# Designing a minibinder for ribosomal RNA large subunit methyltransferase H

The target is ribosomal RNA large subunit methyltransferase H from Eubacteriales.

Target sequence: MLKIDLIVLGKIKEKYLNEAIDEYKKRISRFASLNIIELKDRDKPDKLSDAELDKIIDEESEEILTKIDEQSFVITLEIAGKLLTSEEFAEEIKNVSVRGYSKITLIIGGSNGFNKKVSNKADLKLSFGRMTMNHKLMRVVLMEQIFRCFKIINGEAYHK

Starting binder: NEEEEEKEYLKKFKEDMKEFKKFLSSSLSEEDLERIMDFLKLVAKRSLKKKKKKKKKKFFFFKR

Computed backbone of the complex, before any changes:
């Protein structure tokens, strides 16, 4: 069974968002072993210098790097990444096994994003659009797209 | 107060749904957008029901 590590920053406080994520995790569980790795999201005041902000980003990025399994296929979510259809994304996931990977690592940055060291680990830089979105809401979007991906791979109809 | 808490929950949910709709309409088909939005509404409704059940259990406890 394919293993998926999802590295995210920050705790979701909204109960309806947590319940949506839990429901997607249940729906995905028959296709893949999904593990959510939740790291601390650092608060930043509006009056940070560029150097102070870079230090926060670097510290968060180093923690992300420690959680990446070196044998995994790494996917980062980046606004400037590749825009894929659901079918194209499903094909990329299907090809991970053909390439000899048994684990995927998916990374969503925090409110501060992540540095080039994290971005350079990516085997695939993925985008769901050129507009910014709250990273906690993006987590829900990603979970939906993962579930749809497996429905496509297995030739199953996807209904509400 | 409980009424004010529910108001804030619904306000935050409405704000998040607007952000989802704005982002998803630029990235997903209209059908996929509707599916995600309907799912989130269902989950939010279920979450409110769980909150009301906890309130009822607390009320019964104080009756003893």

Every structure and every shift in binding described here is a computational prediction, unconfirmed by experiment.

## The binder's helices and connecting loop

The starting design is the current lead, and the model cannot place it reliably, so its residues have no known partners. What does the swap Glu19Leu do in the binder's first helix?

Result: The variant scores about level with the start and remains unplaced, leaving no contacts to interpret.

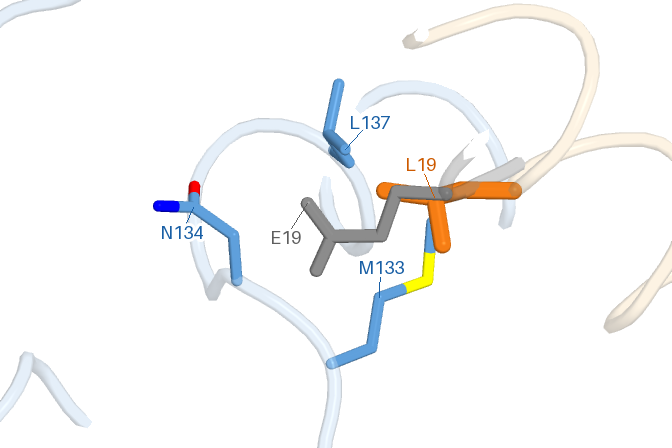
Glu19Leu near target Met133, Asn134 and Leu137, with the old side chain gray, the new one orange and target residues blue. Throughout, dashed lines are the polar contacts of just the one model drawn; the text counts only contacts that most of the models share.

What about Lys12Arg + Leu24Pro in the first helix, together with Ile36Phe + Lys54Tyr in the second?

Result: This variant is less likely to bind, by the model, and is also unplaced. Proline may disrupt the first helix, though no swap is isolated.

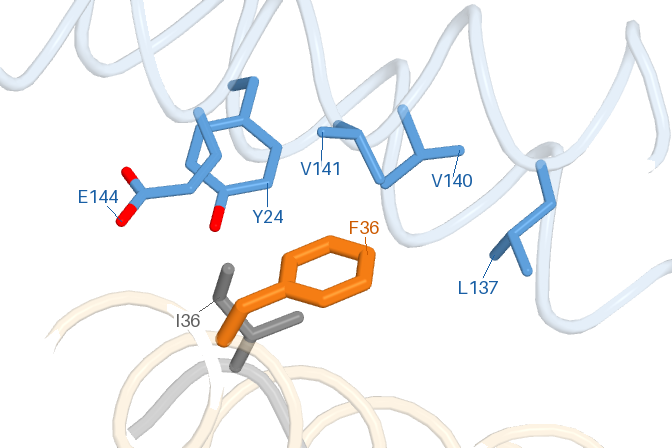
Ile36Phe near target Tyr24, Leu137, Val140, Val141 and Glu144.

How does Lys50Glu, a charge reversal in the lysine-rich second helix, compare with the start?

Result: The computed change is negligible, and the binder's position stays uncertain.

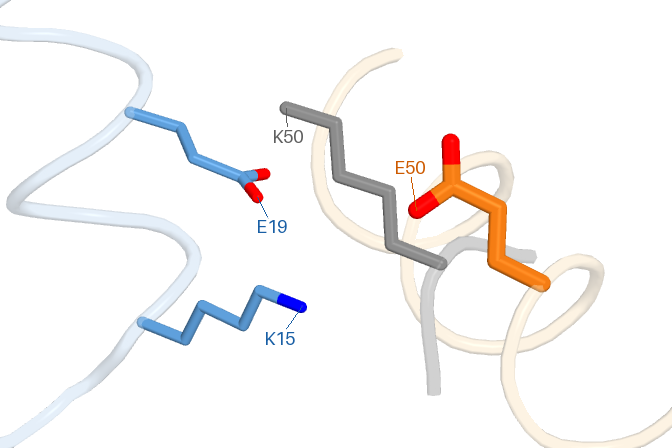
Lys50Glu near target Lys15 and Glu19.

Asp16Trp + Val43Lys adds a large ring to the first helix and a charge to the second. How does the pair fare?

Result: It scores below the start. With no dependable structure of the complex, the cause is unclear.

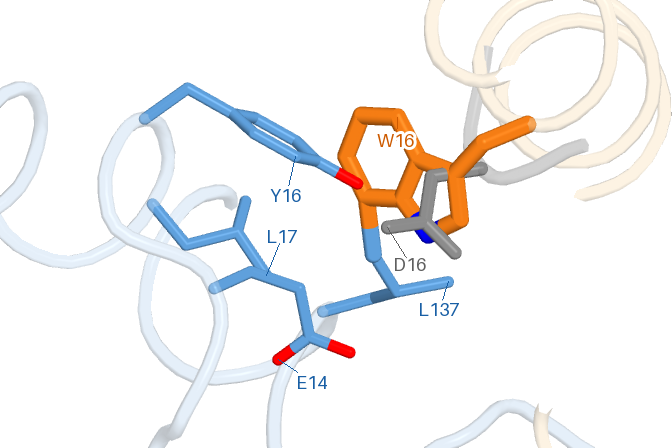
Asp16Trp near target Glu14, Tyr16, Leu17 and Leu137.

Binder Leu28, still without a known partner, sits in the loop between the helices. What follows from Leu28His?

Result: The swap is computed to be strongly favorable and gives the new current lead, which docks in a well-defined position. His28 hydrogen-bonds to target Glu144 and rests against Arg148. A polar ring probably suits this charged patch better than leucine, which has no side-chain hydrogen bonds to offer.

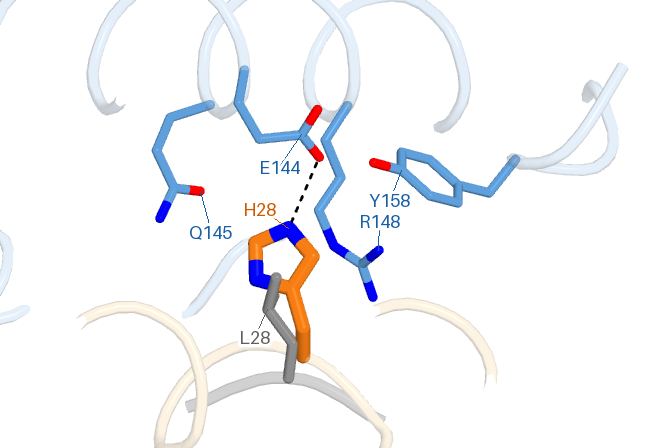
Leu28His near target Glu144, Gln145, Arg148 and Tyr158, with the earlier binder superimposed on the variant's pose.

Binder His28 meets target Glu144 and Arg148, while binder Val43 lies against target Glu19 and Ala20. What happens with His28Ile + Val43Leu?

Result: The variant scores far below the current lead and loses its defined position. Isoleucine is the likelier cause, since it returns position 28 to a hydrocarbon like the original leucine.

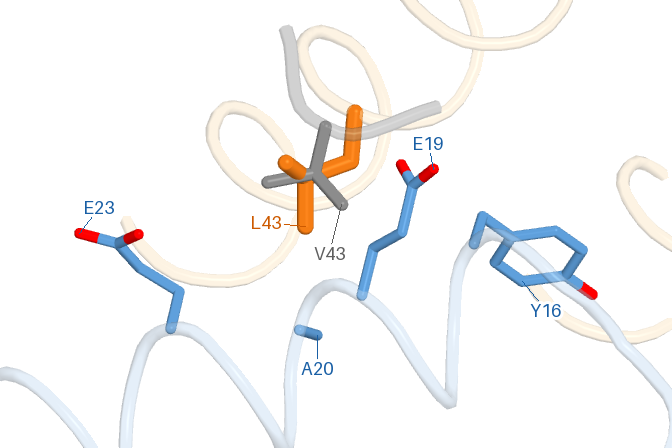
Val43Leu near target Tyr16, Glu19, Ala20 and Glu23.

## The contact faces of both helices

Early in the second helix, binder Asp32 forms a salt bridge with target Arg148 and touches Tyr158. How does Asp32Ser compare?

Result: The model rates it less likely to bind. Ser32 hydrogen-bonds to target Gln145 and Arg148. Elsewhere, the binder gains packing on target Met131 and Val141 but loses contacts with Glu23, Arg27 and His159. Giving up the charge pair with Arg148, with nothing to replace it, may explain the drop.

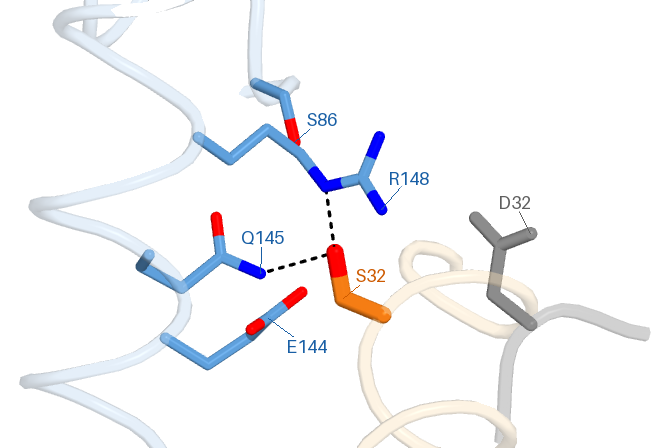
Asp32Ser near target Ser86, Glu144, Gln145 and Arg148, with the earlier binder superimposed on the variant's pose.

Binder Lys12 pairs with target Glu14 and makes a backbone hydrogen bond with Tyr16. Binder Arg35 touches target His159, binder Phe39 covers target Glu23, Tyr24 and Arg27, and binder Lys54 lies near the like charge of target Lys15. What does Lys12Val + Arg35Asn + Phe39Lys + Lys54Tyr do?

Result: The set is computed to be highly unfavorable, and no reliable placement survives. Losing the salt bridge and putting lysine beside target Arg27 are both plausible causes.

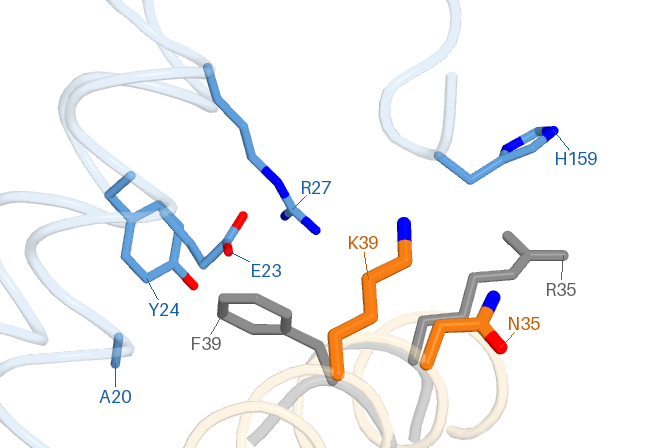
Phe39Lys and Arg35Asn near target Ala20, Glu23, Tyr24, Arg27 and His159, with the variant superimposed on the earlier design's pose.

Binder Phe20 sits on target Leu17, Leu137, Val140 and Val141, and binder Phe23 on target Phe128, Met133 and Met138. Binder Ser25 has no lasting partner, while binder Arg46 pairs with target Glu19 and Glu23. How does Phe20Leu + Phe23Val + Ser25Thr + Arg46Lys fare?

Result: It scores far below the current lead. Leu20 reaches only target Met133 and Leu137, Val23 only Met133, and neither Thr25 nor Lys46 holds a contact. The smaller side chains probably underfill the hydrophobic patch, and the lost salt bridges may add to the cost.

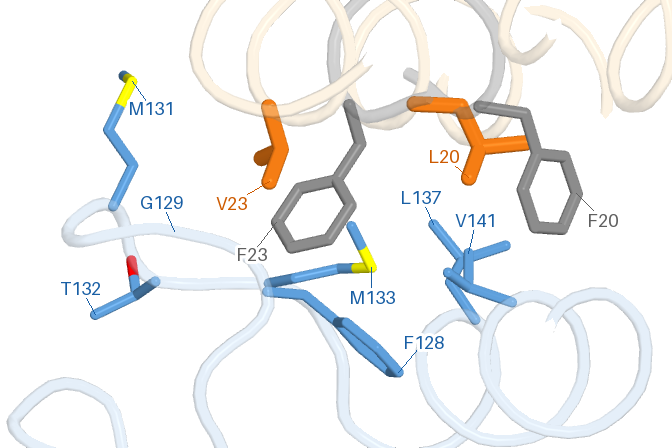
Phe23Val and Phe20Leu near target Phe128, Gly129, Met131, Thr132, Met133, Leu137 and Val141.

Binder Phe13 leans on target Tyr16, and binder Arg35 on target His159. What is the effect of Phe13Ile + Arg35Gln?

Result: Predicted binding is about the same, so the current lead stays. Ile13 still meets target Tyr16, and Gln35 touches Tyr158 as well as His159. Both replacements seem able to supply similar packing.

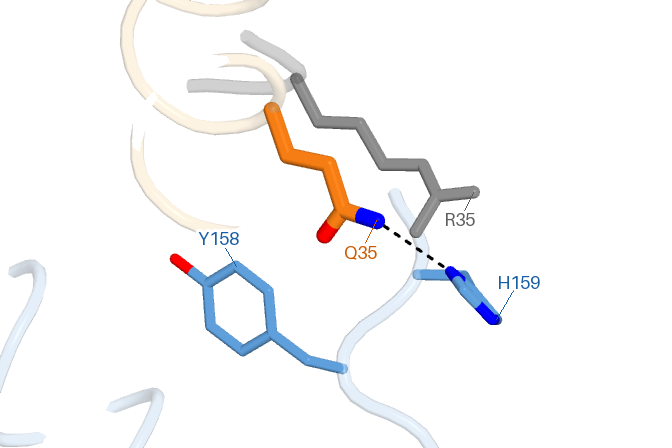
Arg35Gln near target Tyr158 and His159.

Binder Phe13 touches target Tyr16, and binder Ile36 touches target Glu144 and Tyr158. Binder Phe39 and Val43 line the target helix from Glu19 to Arg27. What comes of Phe13Ala + Ile36Val + Phe39Lys + Val43Arg?

Result: The variant is much less likely to bind, by the model, and cannot be placed with confidence. Shrinking two nonpolar side chains and charging two others probably spoils the hydrophobic face.

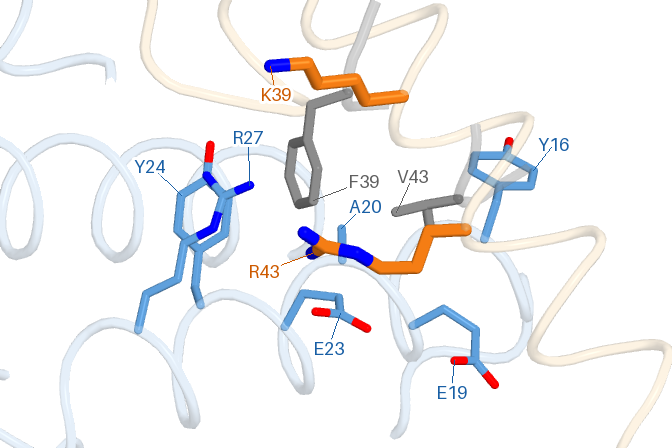
Phe39Lys and Val43Arg near target Tyr16, Glu19, Ala20, Glu23, Tyr24 and Arg27, with the variant superimposed on the earlier design's pose.

Binder Asp16 hydrogen-bonds to target Tyr16 and touches Leu137, while binder Phe39 lies on target Glu23, Tyr24 and Arg27. How does the model judge Asp16Asn + Phe39Leu?

Result: It scores far below the current lead, with no settled position. Asparagine may be a weaker hydrogen-bond acceptor for the tyrosine, but the two swaps cannot be separated here.

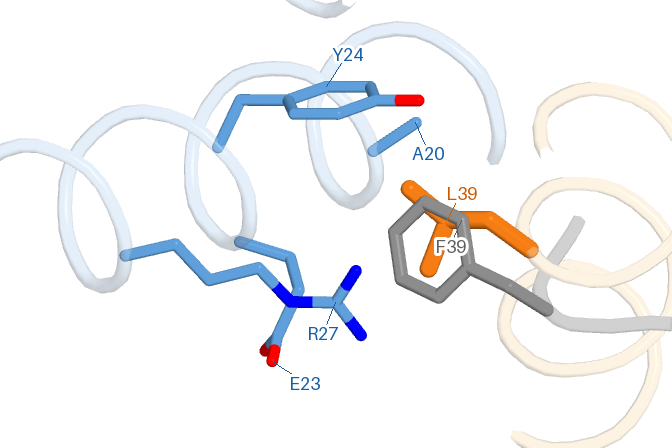
Phe39Leu near target Ala20, Glu23, Tyr24 and Arg27.

Binder Glu19 touches target Leu137, and binder Phe20 occupies the hydrophobic patch around it. Binder Ile36 meets target Glu144 and Tyr158, and binder Lys54 is near target Lys15. What about Glu19Leu + Phe20Met + Ile36Val + Lys54Arg?

Result: The combination is computed to be very unfavorable. Leu19 keeps target Leu137, but Met20 loses Leu17, Val36 loses Tyr158, and Arg54 still faces a like charge. Thinner packing may be responsible, even though binder His28 gains contact with target Phe128.

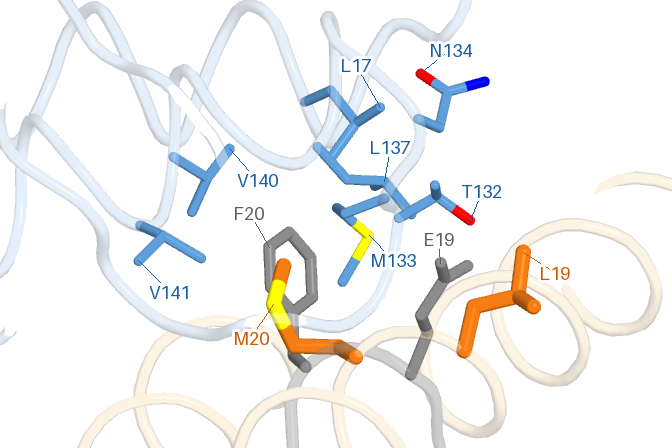
Phe20Met and Glu19Leu near target Leu17, Thr132, Met133, Asn134, Leu137, Val140 and Val141.

## The loop's flanks and the helices beyond

Near the end of the first helix, binder Leu24 only grazes target Val141 and Gln145. Binder Lys50 forms a salt bridge with target Glu19. How does Leu24Tyr + Lys50Ser do?

Result: This pair scores below the current lead. Binder Tyr24 settles against target Val141, while Ser50 holds no contact. The lost salt bridge or the bulkier ring could be the cause.

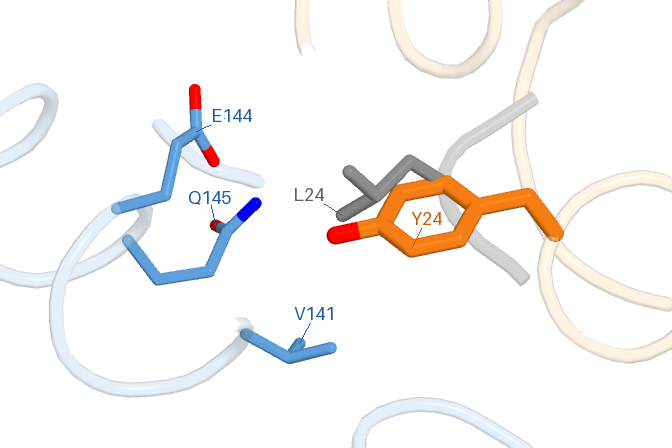
Leu24Tyr near target Val141, Glu144 and Gln145.

With binder Leu24 again grazing target Val141 and Gln145, and binder Val43 on target Glu19 and Ala20, what does Leu24Ala + Val43Leu do?

Result: The variant is more likely to bind, by the model, and becomes the current lead. Ala24 makes no lasting contact, while Leu43 keeps valine's partners and adds target Tyr16. The binder also picks up target Leu83, Met131 and Asn134, while losing Arg27, His159 and a salt bridge to Glu23. Leucine's longer reach may help, as may the room alanine leaves. This also supports blaming isoleucine in the earlier His28Ile + Val43Leu variant.

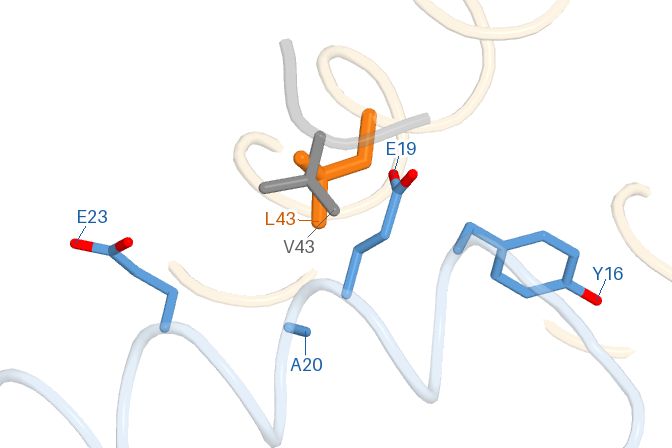
Val43Leu near target Tyr16, Glu19, Ala20 and Glu23.

Binder Glu31, at the start of the second helix, has no regular partner on the target. What does shortening it with Glu31Asp do?

Result: The swap is computed to be unfavorable. Asp31 has no partner either, so contacts do not explain the difference.

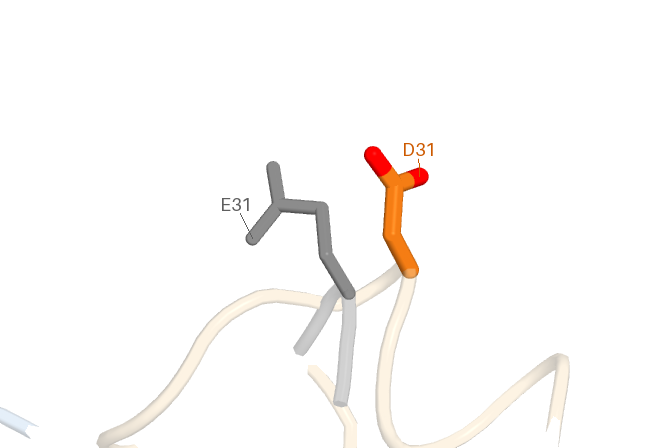
Glu31Asp, with no target residue close enough to draw.

Binder Tyr9 lies on target Tyr16, and binder Lys12 contacts target Glu14 and Tyr16. Binder Phe20 rests on target Leu137 and Val141, and binder Leu40 on target Tyr16 and Leu17. How does Tyr9Trp + Lys12Gln + Phe20Asp + Leu40Val compare?

Result: It scores far below the current lead and has no trustworthy placement. Burying aspartate against a hydrophobic patch is the leading suspect, although all four swaps may contribute.

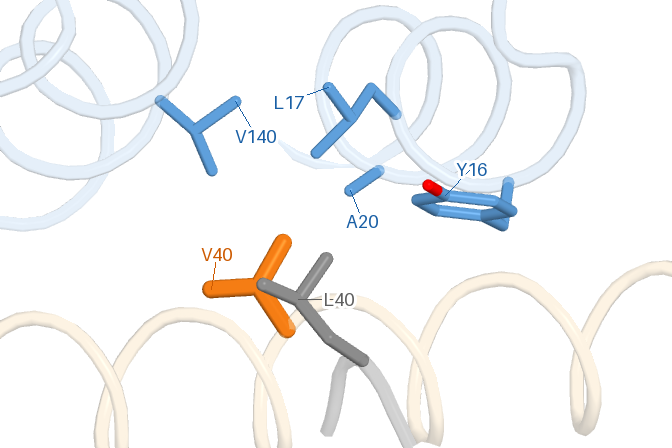
Leu40Val near target Tyr16, Leu17, Ala20 and Val140.

In the current lead, binder Glu31 is unpartnered, and binder Asp32 pairs with target Arg148 and hydrogen-bonds to Ser86 and Gln145. Binder Phe39 covers target Ala20, Glu23 and Tyr24, and binder Ala44 just brushes target Tyr16. What happens with Glu31Asp + Asp32Ser + Phe39Leu + Ala44Tyr?

Result: The set is computed to be favorable and becomes the current lead. Asp31 forms salt bridges with target Arg148 and Lys160, while Ser32 hydrogen-bonds to target Glu144, Gln145 and Arg148. Leu39 keeps phenylalanine's partners, and Tyr44 packs against target Tyr16. Binder His28 loses its contacts with target Leu83 and Leu84.

Glu31Asp and Asp32Ser each scored below their respective leads when tried alone. Together they may work because Asp31 takes over the charge pairing that Ser32 gives up, though Leu39 or Tyr44 could also account for the gain.

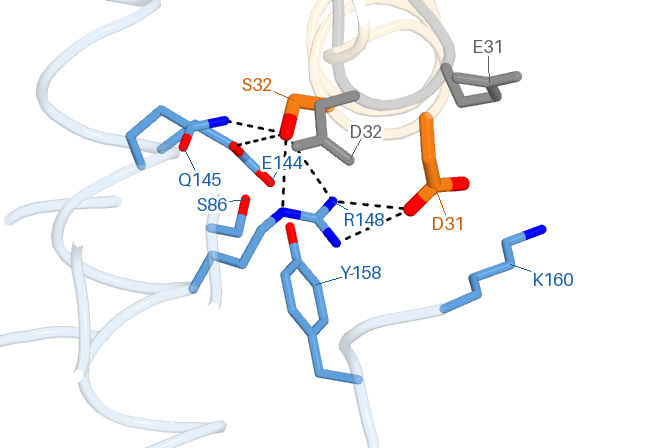
Asp32Ser and Glu31Asp near target Ser86, Glu144, Gln145, Arg148, Tyr158 and Lys160.

Binder Tyr9 touches target Tyr16, and binder Glu19 meets target Met133, Leu137 and the backbone of Asn134. Binder Phe23 nestles against target Phe128, Gly129, Met131, Met133 and Met138. Binder Arg35 packs and hydrogen-bonds with target Tyr158, close to the like charges of Arg148 and Lys160. What does Tyr9Phe + Glu19Gln + Phe23Glu + Arg35Met do?

Result: The model finds it much less likely to bind and can no longer place it. Glutamate in the methionine-rich patch is a plausible cause, but it is not tested alone.

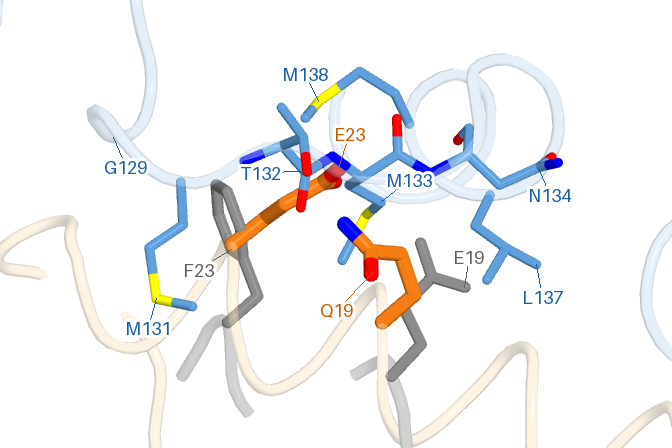
Phe23Glu and Glu19Gln near target Gly129, Met131, Thr132, Met133, Asn134, Leu137 and Met138, with the variant superimposed on the earlier design's pose.

## What the target wants from a binder

The best design carries Leu24Ala + Leu28His + Glu31Asp + Asp32Ser + Phe39Leu + Val43Leu + Ala44Tyr. It scores far above the start, with a confidently modelled interface.

Final binder: NEEEEEKEYLKKFKEDMKEFKKFASSSHSEDSLERIMDLLKLLYKRSLKKKKKKKKKKFFFFKR

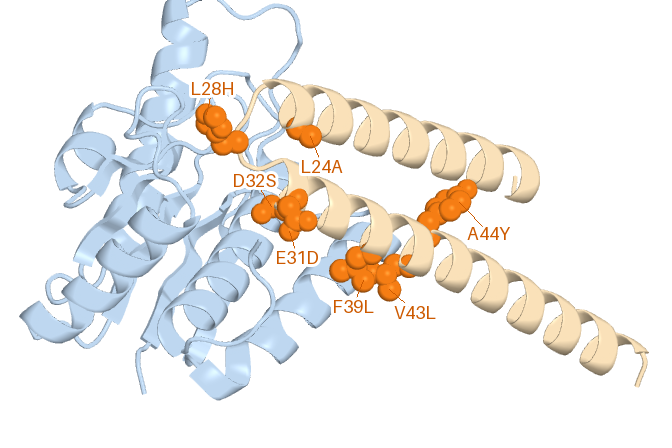
The final complex, with the target pale blue, the binder pale orange and side chains that differ from the start as orange spheres.

The predictions favor a broad hydrophobic face. Binder Phe20 and Phe23 cover the target patch around Phe128, Met133, Leu137 and Val141, with binder Ile36 alongside. Binder leucines at 39, 40 and 43 follow the target helix from Tyr16 to Tyr24. Target Tyr16 is surrounded by binder Tyr9, Phe13 and Tyr44 and hydrogen-bonds to binder Asp16.

Around that face, the predictions favor matched polar groups: an acid at binder position 31 or 32 for target Arg148, serine at 32 when aspartate at 31 supplies the charge, and binder Arg46 and Lys50 for target Glu19. Histidine at binder position 28 first gives a defined complex, although it has no steady contact in the final design.

The model argues against smaller or acidic side chains at binder positions 20 and 23, positive charges at 39 and 43, and leucine or isoleucine at 28. Most of these warnings come from combined swaps, so they point to likely causes.